A minibinder against the cell shape determination protein CcmA

The starting design was a 73-residue minibinder that laid its first strand alongside a strand of its target, the cell shape determination protein CcmA from Burkholderiaceae.

Target sequence: MAAAPAVQLAPSTPQFEPAAREPVSHGYRIEGKELVIDHQAEDIRHVLQGQCAIQGAIEILAGGLYFAGSLPKGTINIPNGTLILAEGAEISAEISVKRLFNLGAIQASTVTAADLLVNWGRIDAKEVATVSLRNGGTLVAEHIRYGDMDSSGVLQGNLARTS

Starting binder sequence: GRRVYGMYITNEEGETSAIYFDPEENEYYILSPEEFKRFKRLMLERYPEEYDEDNFDEIDYDDFLEVYEEVKQ

Backbone model:
């Protein structure tokens, strides 16, 4: 299982292994019901704060994007990096990224996070695809393809495990 | 060295703007489609061993600023 397991910090590890430090290796941790994201570990190089609205096809080839604004029409393509959508972000765009952390609202036909999708917000889509799916919010889609999954939130759709 | 990082926005007409970000100063530099075309041409003319026509994702800050300021004149 290559997925990030539950991020609770109580591993029964050998005593020569330092306690409770491994969650940072995944770029995020869950503290109670709160999702905490390590922006430096996720290599976030672009920060677009709230009040910004973008239309068009966004492409980032090096590093990741933190986005707190709105994208009412377009696409987001970050094939080698991470997209973080802040609480309050409103996205109506097709998304293709390596890693996705969603605290906002997404409405799309396709949401693809090649390696990891962590959803603490709302996703409404036709198709969602990822290797590792972690859901603590609301994810509604016609089809959800995943390699491994952990959901404490609302997950609705046709689930298809791909490995 | 100090780098700036590119983000590209393509509109419905197929025209591409670039936004370069300097994380050390938290500064954005915006190039309209025509400015970005001129910027790329000048970068390749001045720094042909450092940059590639297909890859301007990361640029040395000093190289970037020199050409950026000329394009904006």
């Amino acid at each position: 299982m290559a997925a990030a397991p539950a991020v609770q910090l109580a591993p029964s590890t050998p005593q020569f292994e330092p306690a409770a430090r491994e969650p940072v290796s995944h770029g995020y941790r869950i503290e109670g019901k709160e999702l905490v994201i390590d922006h430096q570990a996720e290599d976030i190089r672009h920060v677009l704060q709230g009040q910004c609205a973008i239309q068009g096809a966004i492409e980032i080839l090096a590093g990741g994007l933190y986005f707190a604004g709105s994208l009412p029409k377009g696409t987001i393509n970050i094939p080698n990096g991470t997209l973080i959508l802040a609480e309050g972000a409103e996205i109506s765009a097709e998304i293709s990224v390596k890693r996705l952390f969603n605290l906002g609202a997404i409405q799309a036909s396709t949401v693809t996070a090649a390696d990891l999708l962590v959803n603490w917000g709302r996703i409404d889509a036709k198709e969602v695809a990822t290797v590792s799916l972690r859901n603590g919010g609301t994810l509604v889609a016609e089809h959800i393809r995943y390699g491994d999954m952990d959901s404490s939130g609302v997950l609705q759709g046709n689930l298809a495990r791909t490995s | 060295g100090r780098r700036v990082y590119g983000m590209y926005i393509t509109n419905e007409e197929g025209e591409t703007s670039a936004i370069y970000f300097d994380p050390e100063e938290n500064e954005y530099y915006i190039l309209s489609p025509e400015e970005f075309k001129r910027f790329k041409r000048l970068m390749l003319e001045r720094y042909p061993e450092e940059y590639d026509e297909d890859n301007f994702d990361e640029i040395d800050y000093d190289d970037f600023l020199e050409v950026y300021e000329e394009v904006k004149q």

Binder residues Y8 and T10 paired with target E59 and A57 through backbone hydrogen bonds, while the binder's M7 and I9 rested on a hydrophobic surface formed by target L48, I54, I58, I60 and L65. Salt bridges joined binder E12 to target K73 and binder E58 to target R45. All structures and binding outcomes described here were predicted by computation, and none was measured.

1. The binder mutation Y8→H replaced a first-strand tyrosine whose backbone paired with target E59. The variant ranked lower than the starting design, which was kept. It could not be placed reliably on the target, suggesting that the side chain mattered even at a position that bonded through its backbone.

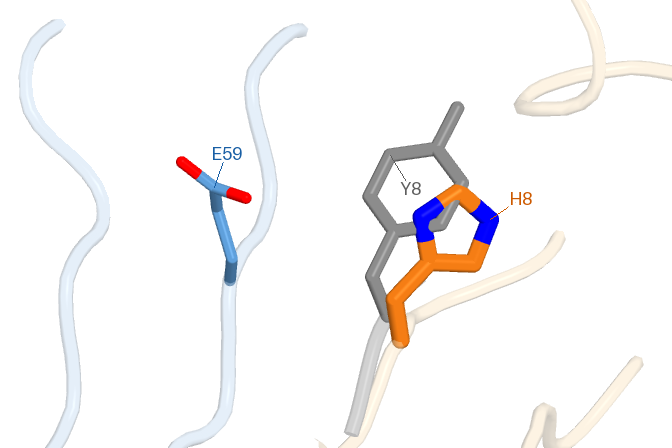
Y8→H beside target E59, with the old side chain in gray, the new one in orange and the target in blue. In every panel, a dashed line is a polar contact in that particular model; the description keeps to bonds found in a majority of the models.

2. On the binder's third strand, Y28→N exchanged a tyrosine that lay against target L48 and hydrogen-bonded to the backbone of target V47. This ranked higher and became the best design so far. Asparagine kept the hydrogen bond without the L48 contact, while binder M7 gained contact with target H46, and binder F21 with target V47. The smaller side chain may have let its neighbors settle closer.

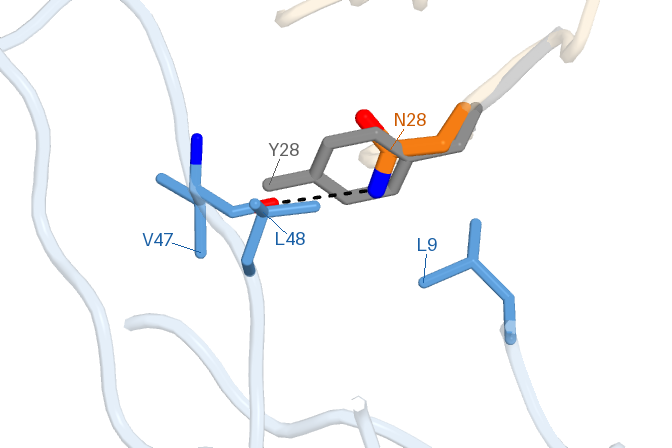
Y28→N near target L9, V47 and L48, with the old binder laid onto the new pose.

3. I9→Y put an aromatic ring in place of the binder isoleucine that touched target V7, I54 and G56. A large reduction in affinity was expected, and I9 stayed. No dependable binding arrangement emerged, possibly because tyrosine was too bulky for the space beside the paired strands.

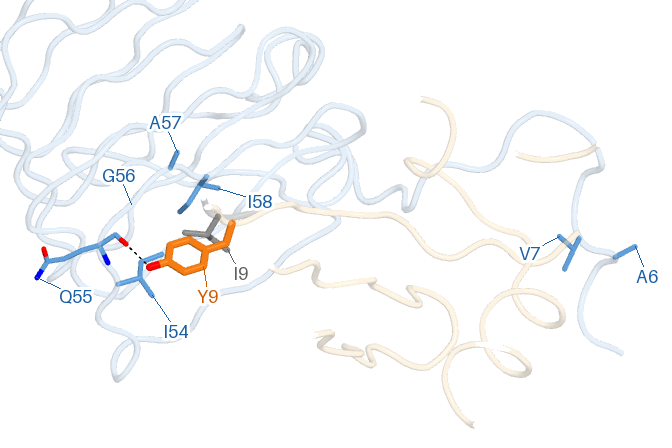
I9→Y among target residues including V7, I54, G56 and I58.

4. Y8→A cut the binder tyrosine paired with target E59 down to a methyl side chain. The variant ranked far lower and was dropped. Alanine only grazed target A57, I58 and E59, and the backbone hydrogen bond was gone. Binder I9 and I19 also lost target V7, and binder F21 lost target H46. Alanine's weak preference for strands may have loosened the pairing.

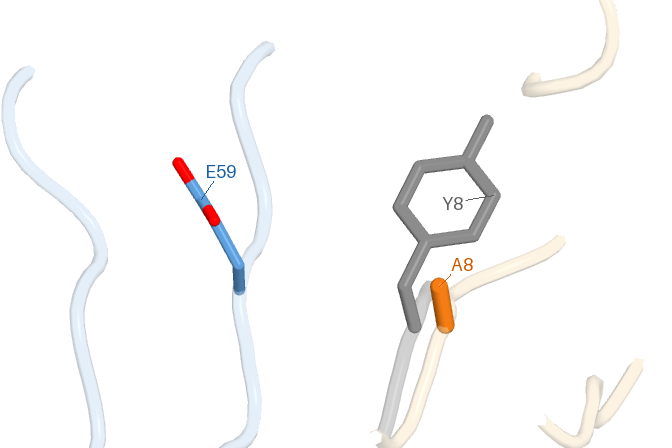
Y8→A opposite target E59.

5. Binder M7 reached across target H46, L48, I58, I60 and L65, and M7→I substituted a branched side chain of similar size. It ranked far below the best design so far, so methionine was retained. The variant's position on the target was uncertain. Hydrophobicity alone was apparently insufficient, and the site may have needed methionine's reach and flexibility.

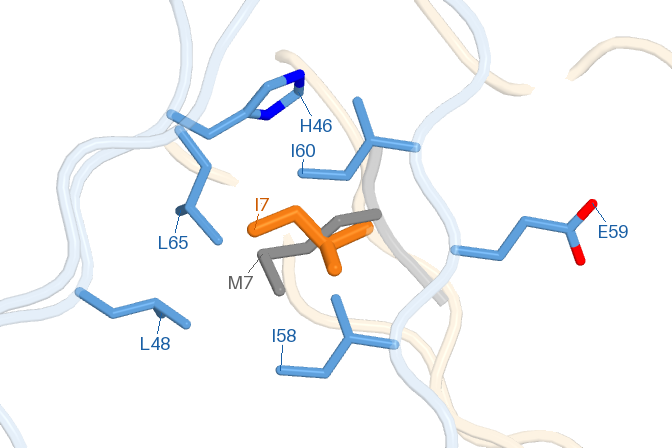
M7→I facing target H46, L48, I58, I60 and L65.

6. With Y8→I, a strand-favoring residue replaced the tyrosine that bonded to the backbone of target E59. The mutation was expected to reduce affinity and was not kept. The backbone bond survived, but binder M7 lost target I58, and binder I9 and I19 lost target V7. Preserving the strand pairing was evidently not all that mattered here.

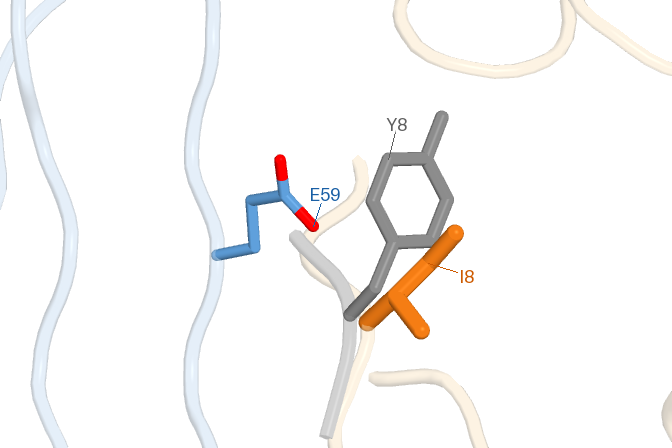
Y8→I next to target E59.

7. Y8→K placed a long, positively charged side chain at the same binder position, paired with target E59. The variant ranked higher, and K8 was carried forward with N28. The backbone bond persisted, and the same contacts disappeared as with isoleucine, so those losses did not explain the difference. Attraction to the acidic E59 was a plausible reason, although this model showed no salt bridge between them.

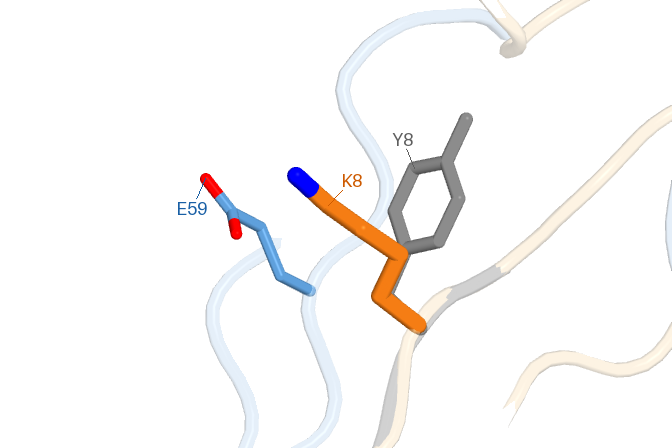
Y8→K across from target E59.

8. This variant combined Y5→W, I9→M and F21→Y. In the binder, Y5 had touched target R45, I9 target I54, and F21 target H46 and V47. Together the mutations ranked far lower, and none was adopted. The prediction gave no trustworthy placement. Larger or longer side chains may have crowded the interface, but their individual effects could not be separated.

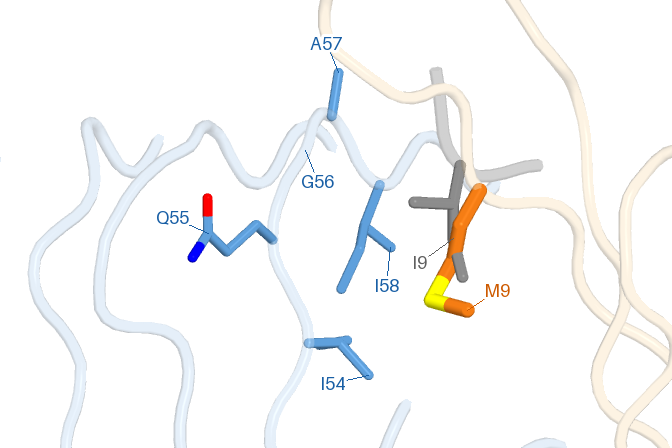
I9→M beside the target stretch from I54 to I58.

9. Y5→S, K8→N and I9→V shortened first-strand residues that met target R45, the E59 backbone and I54, respectively. Predicted affinity fell sharply, and the set was discarded. Those contacts all remained, with binder V9 also touching target G56 and binder M7 regaining target I58. The contacts therefore offered little explanation, though reduced buried surface or the missing positive charge could have contributed.

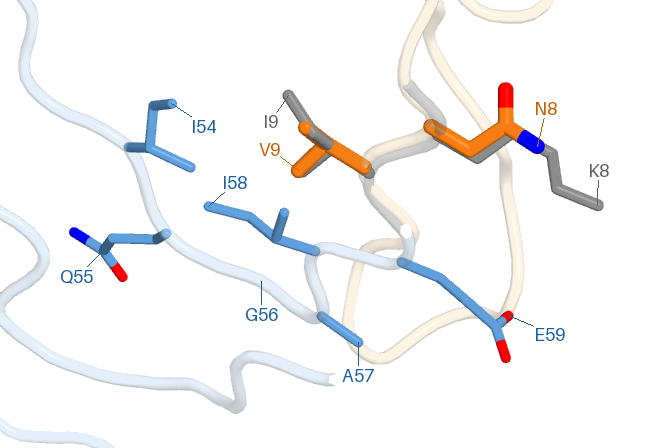
I9→V and K8→N along target residues I54 through E59.

10. G6→Q added a side chain to a first-strand glycine that only brushed target H46. The result ranked lower, leaving glycine in place. Binder Q6 formed a hydrogen bond to H46 through its backbone, and binder M7 picked up target I58, while binder I19 lost target L48. The strand may have shifted at a cost that the new bond did not repay.

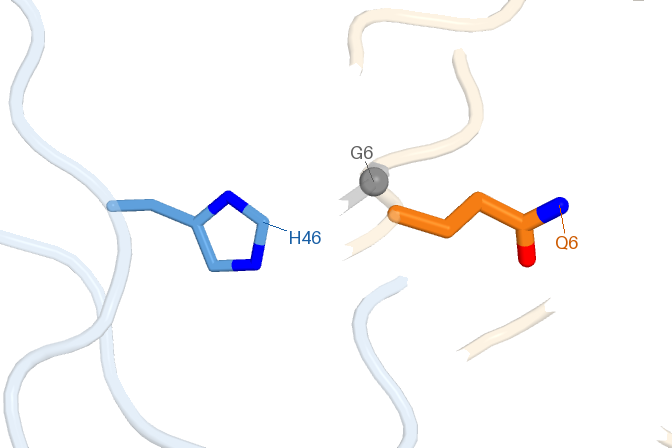
G6→Q near target H46.

11. M7→S introduced a small polar residue where the binder's methionine lay against target H46, L48 and I60. This was expected to reduce affinity greatly, and M7 was again retained. No binding mode could be assigned with confidence. As with isoleucine, the likely problem was a failure to span this largely hydrophobic patch.

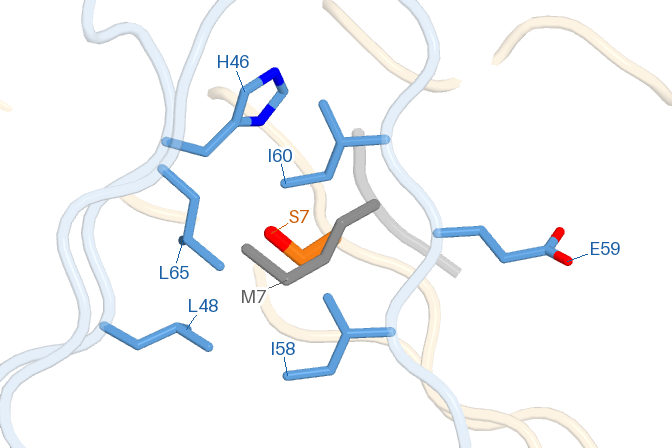
M7→S with target residues including H46, L48, I58 and I60.

12. On the binder's second strand, F21→L removed a ring that rested on target H46 and V47. The variant ranked far lower and was set aside. Leucine touched target R45 and H46, and binder M7, K8 and D57 gained packing against target I58, E59 and L61, respectively. However, binder N28 lost its hydrogen bond to target V47, and binder I19 lost target L48. A shorter reach at position 21 probably weakened the hold on that target strand.

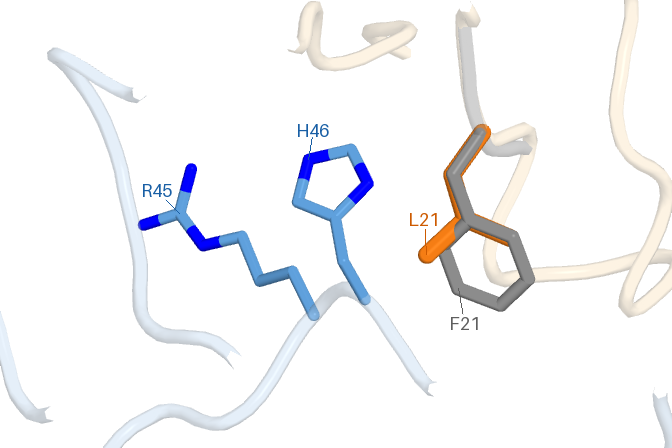
F21→L near target R45 and H46, with the old binder superimposed on the new pose.

13. Y5→L, E12→Q and N26→T were made together. Binder Y5 had leaned on target R45, binder E12 had formed a salt bridge with target K73, and binder N26 had scarcely reached target V47. The combination ranked far lower and was not carried forward. Its docking was unresolved. Neutralizing E12 would have removed the salt bridge, but no single mutation could be blamed.

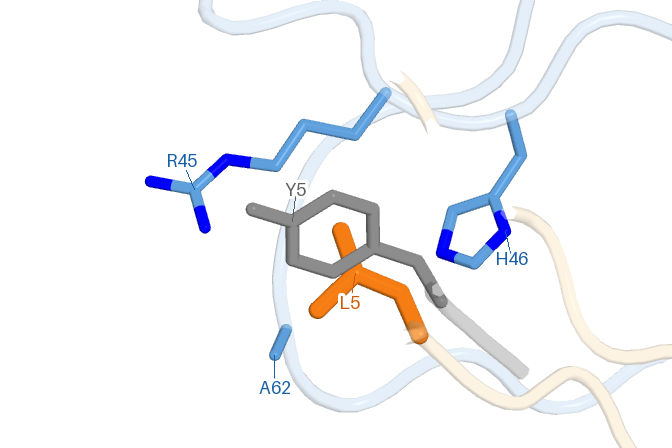
Y5→L among target R45, H46 and A62.

14. E58→Q took the charge off the binder's fourth-strand glutamate, which formed a salt bridge with target R45. Affinity was expected to drop, so E58 remained. Glutamine made only marginal contact with the arginine. Since the two side chains were similar in size, lost charge attraction was the likeliest cause.

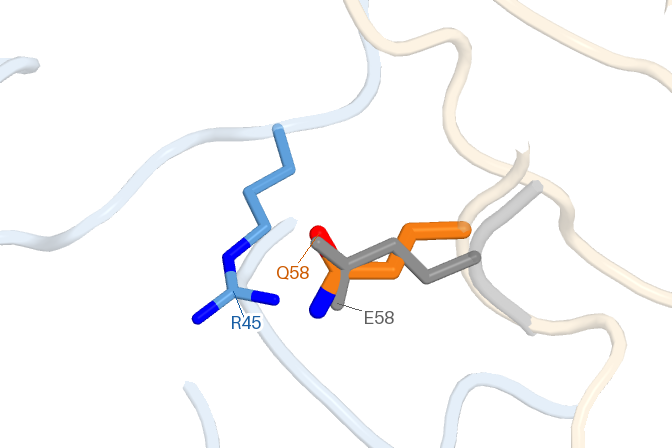
E58→Q beside target R45.

15. F21→R, D57→Y and D63→I changed a strand, a loop and a helix of the binder. F21 had contacted target H46 and V47, D57 had just skimmed target L61, and D63 had made no lasting target contact. The variant ranked higher, and all three mutations entered the best design so far. Binder R21 lay along target R45, H46 and V47 and hydrogen-bonded to the R45 backbone. Binder Y57 covered target E59, I60 and L61 and hydrogen-bonded to E59, while binder I63 found no steady partner. Binder Y5 also gained a hydrogen bond to target R45, although binder I19 lost target L48. Arginine and tyrosine plausibly helped by combining packing with polar bonds, but this variant did not separate their contributions.

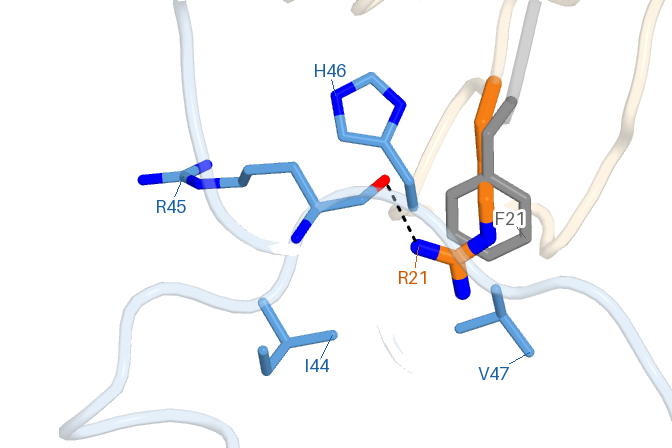
F21→R alongside target I44, R45, H46 and V47.

16. P23→M replaced a binder loop proline at the fringe of target R45. It ranked below the best design so far, and proline was kept. Methionine did make fuller contact with R45, but that may have been outweighed by the loss of proline's restraint on the loop.

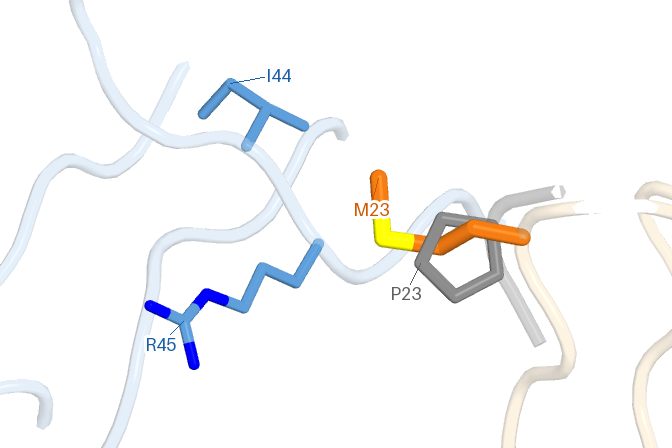
P23→M near target I44 and R45.

17. The next variant carried G6→I, E12→D and E58→K. Binder G6 had lightly touched target H46, binder E12 had lain against target K73 in a salt bridge, and binder E58 by then only grazed target A62. The set was expected to reduce affinity and was dropped. Binder I6 made a backbone hydrogen bond to target H46, binder D12 kept the salt bridge without the packing, and binder K58 had no stable contact. Binder M7 traded target H46 for L65, and binder Y57 gained target A62 but lost its bond and packing with target E59. That rearrangement may have been costly, though which mutation caused it was unclear.

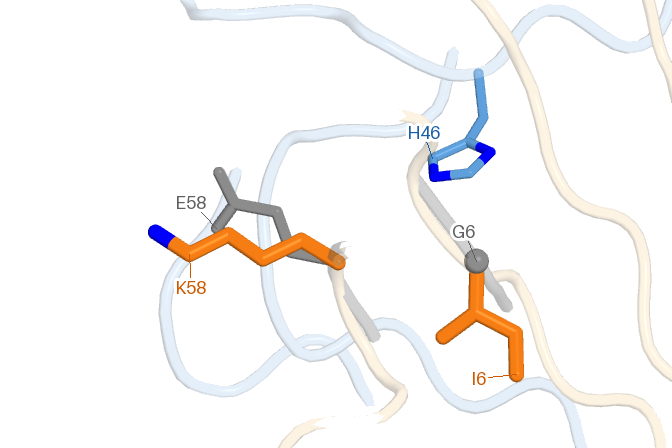
G6→I and E58→K with target H46, the old binder overlaid on the new pose.

18. Y57→V shortened the binder tyrosine that hydrogen-bonded to target E59 and covered target E59, I60 and L61. The variant ranked lower, and Y57 stayed. Valine reached only L61, and binder Y5 lost its hydrogen bond to target R45. A new salt bridge from binder K8 to target E59 apparently did not make up for the missing ring and hydroxyl.

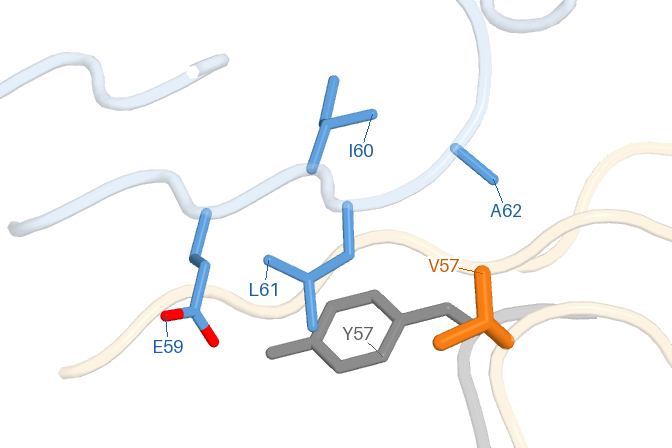
Y57→V facing target E59, I60, L61 and A62.

19. Y57→M offered a flexible hydrophobic chain in place of the same ring over target E59, I60 and L61. A large loss of affinity was predicted, and the mutation was rejected. Methionine held no consistent contact with the target, although binder K8 again bridged to target E59. Together with the valine result, this suggested that the site favored a flat, hydrogen-bonding side chain over a simply hydrophobic one.

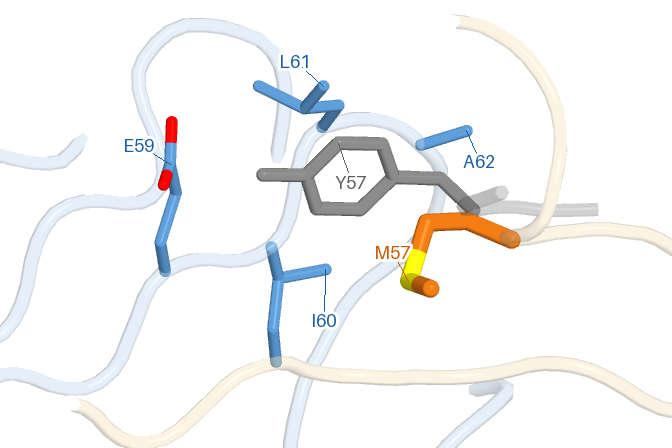
Y57→M beside the target stretch from E59 to A62.

The best design overall was variant 15, carrying Y8→K, F21→R, Y28→N, D57→Y and D63→I. It ranked far higher than the starting design, and its interface was predicted with confidence.

Final binder sequence: GRRVYGMKITNEEGETSAIYRDPEENENYILSPEEFKRFKRLMLERYPEEYDEDNFYEIDYDIFLEVYEEVKQ

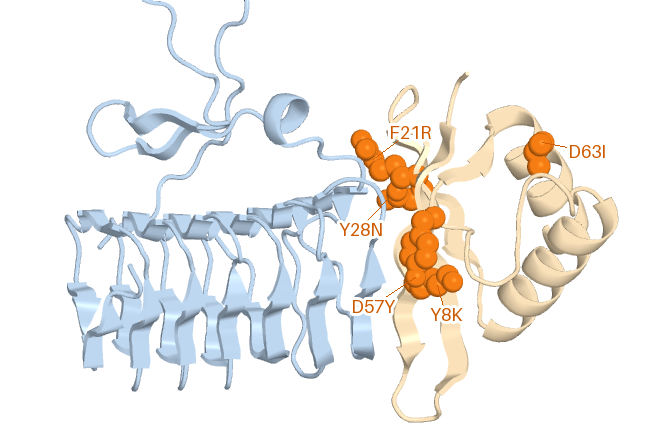
The final complex, with the target in pale blue, the binder in pale orange and side chains that differ from the start as orange spheres.

The predictions favored a binder strand paired with target A57 and E59 through binder positions 10 and 8, with methionine at 7 spanning target H46, L48, I58 and I60, and isoleucine at 9 against target I54. Lysine was the best residue tried at binder position 8, probably because it complemented the nearby acid.

Around that strand, they favored side chains that combined a close fit with polar bonds. Binder N28 and R21 bonded to the backbones of target V47 and R45, and binder Y57 covered target E59 to L61. Binder Y5 on target R45 and binder E12 on target K73 completed the interface. The support for Y5, E12 and R21 came from contacts and combined mutations, and I63 had no demonstrated role.

The changes to avoid in the binder, by these predictions, were a branched or small residue at 7, alanine, histidine or isoleucine at 8, tyrosine at 9, leucine at 21, and valine or methionine at 57. Replacing G6, P23 or E58 was also disfavored, even where the substitute made a new contact.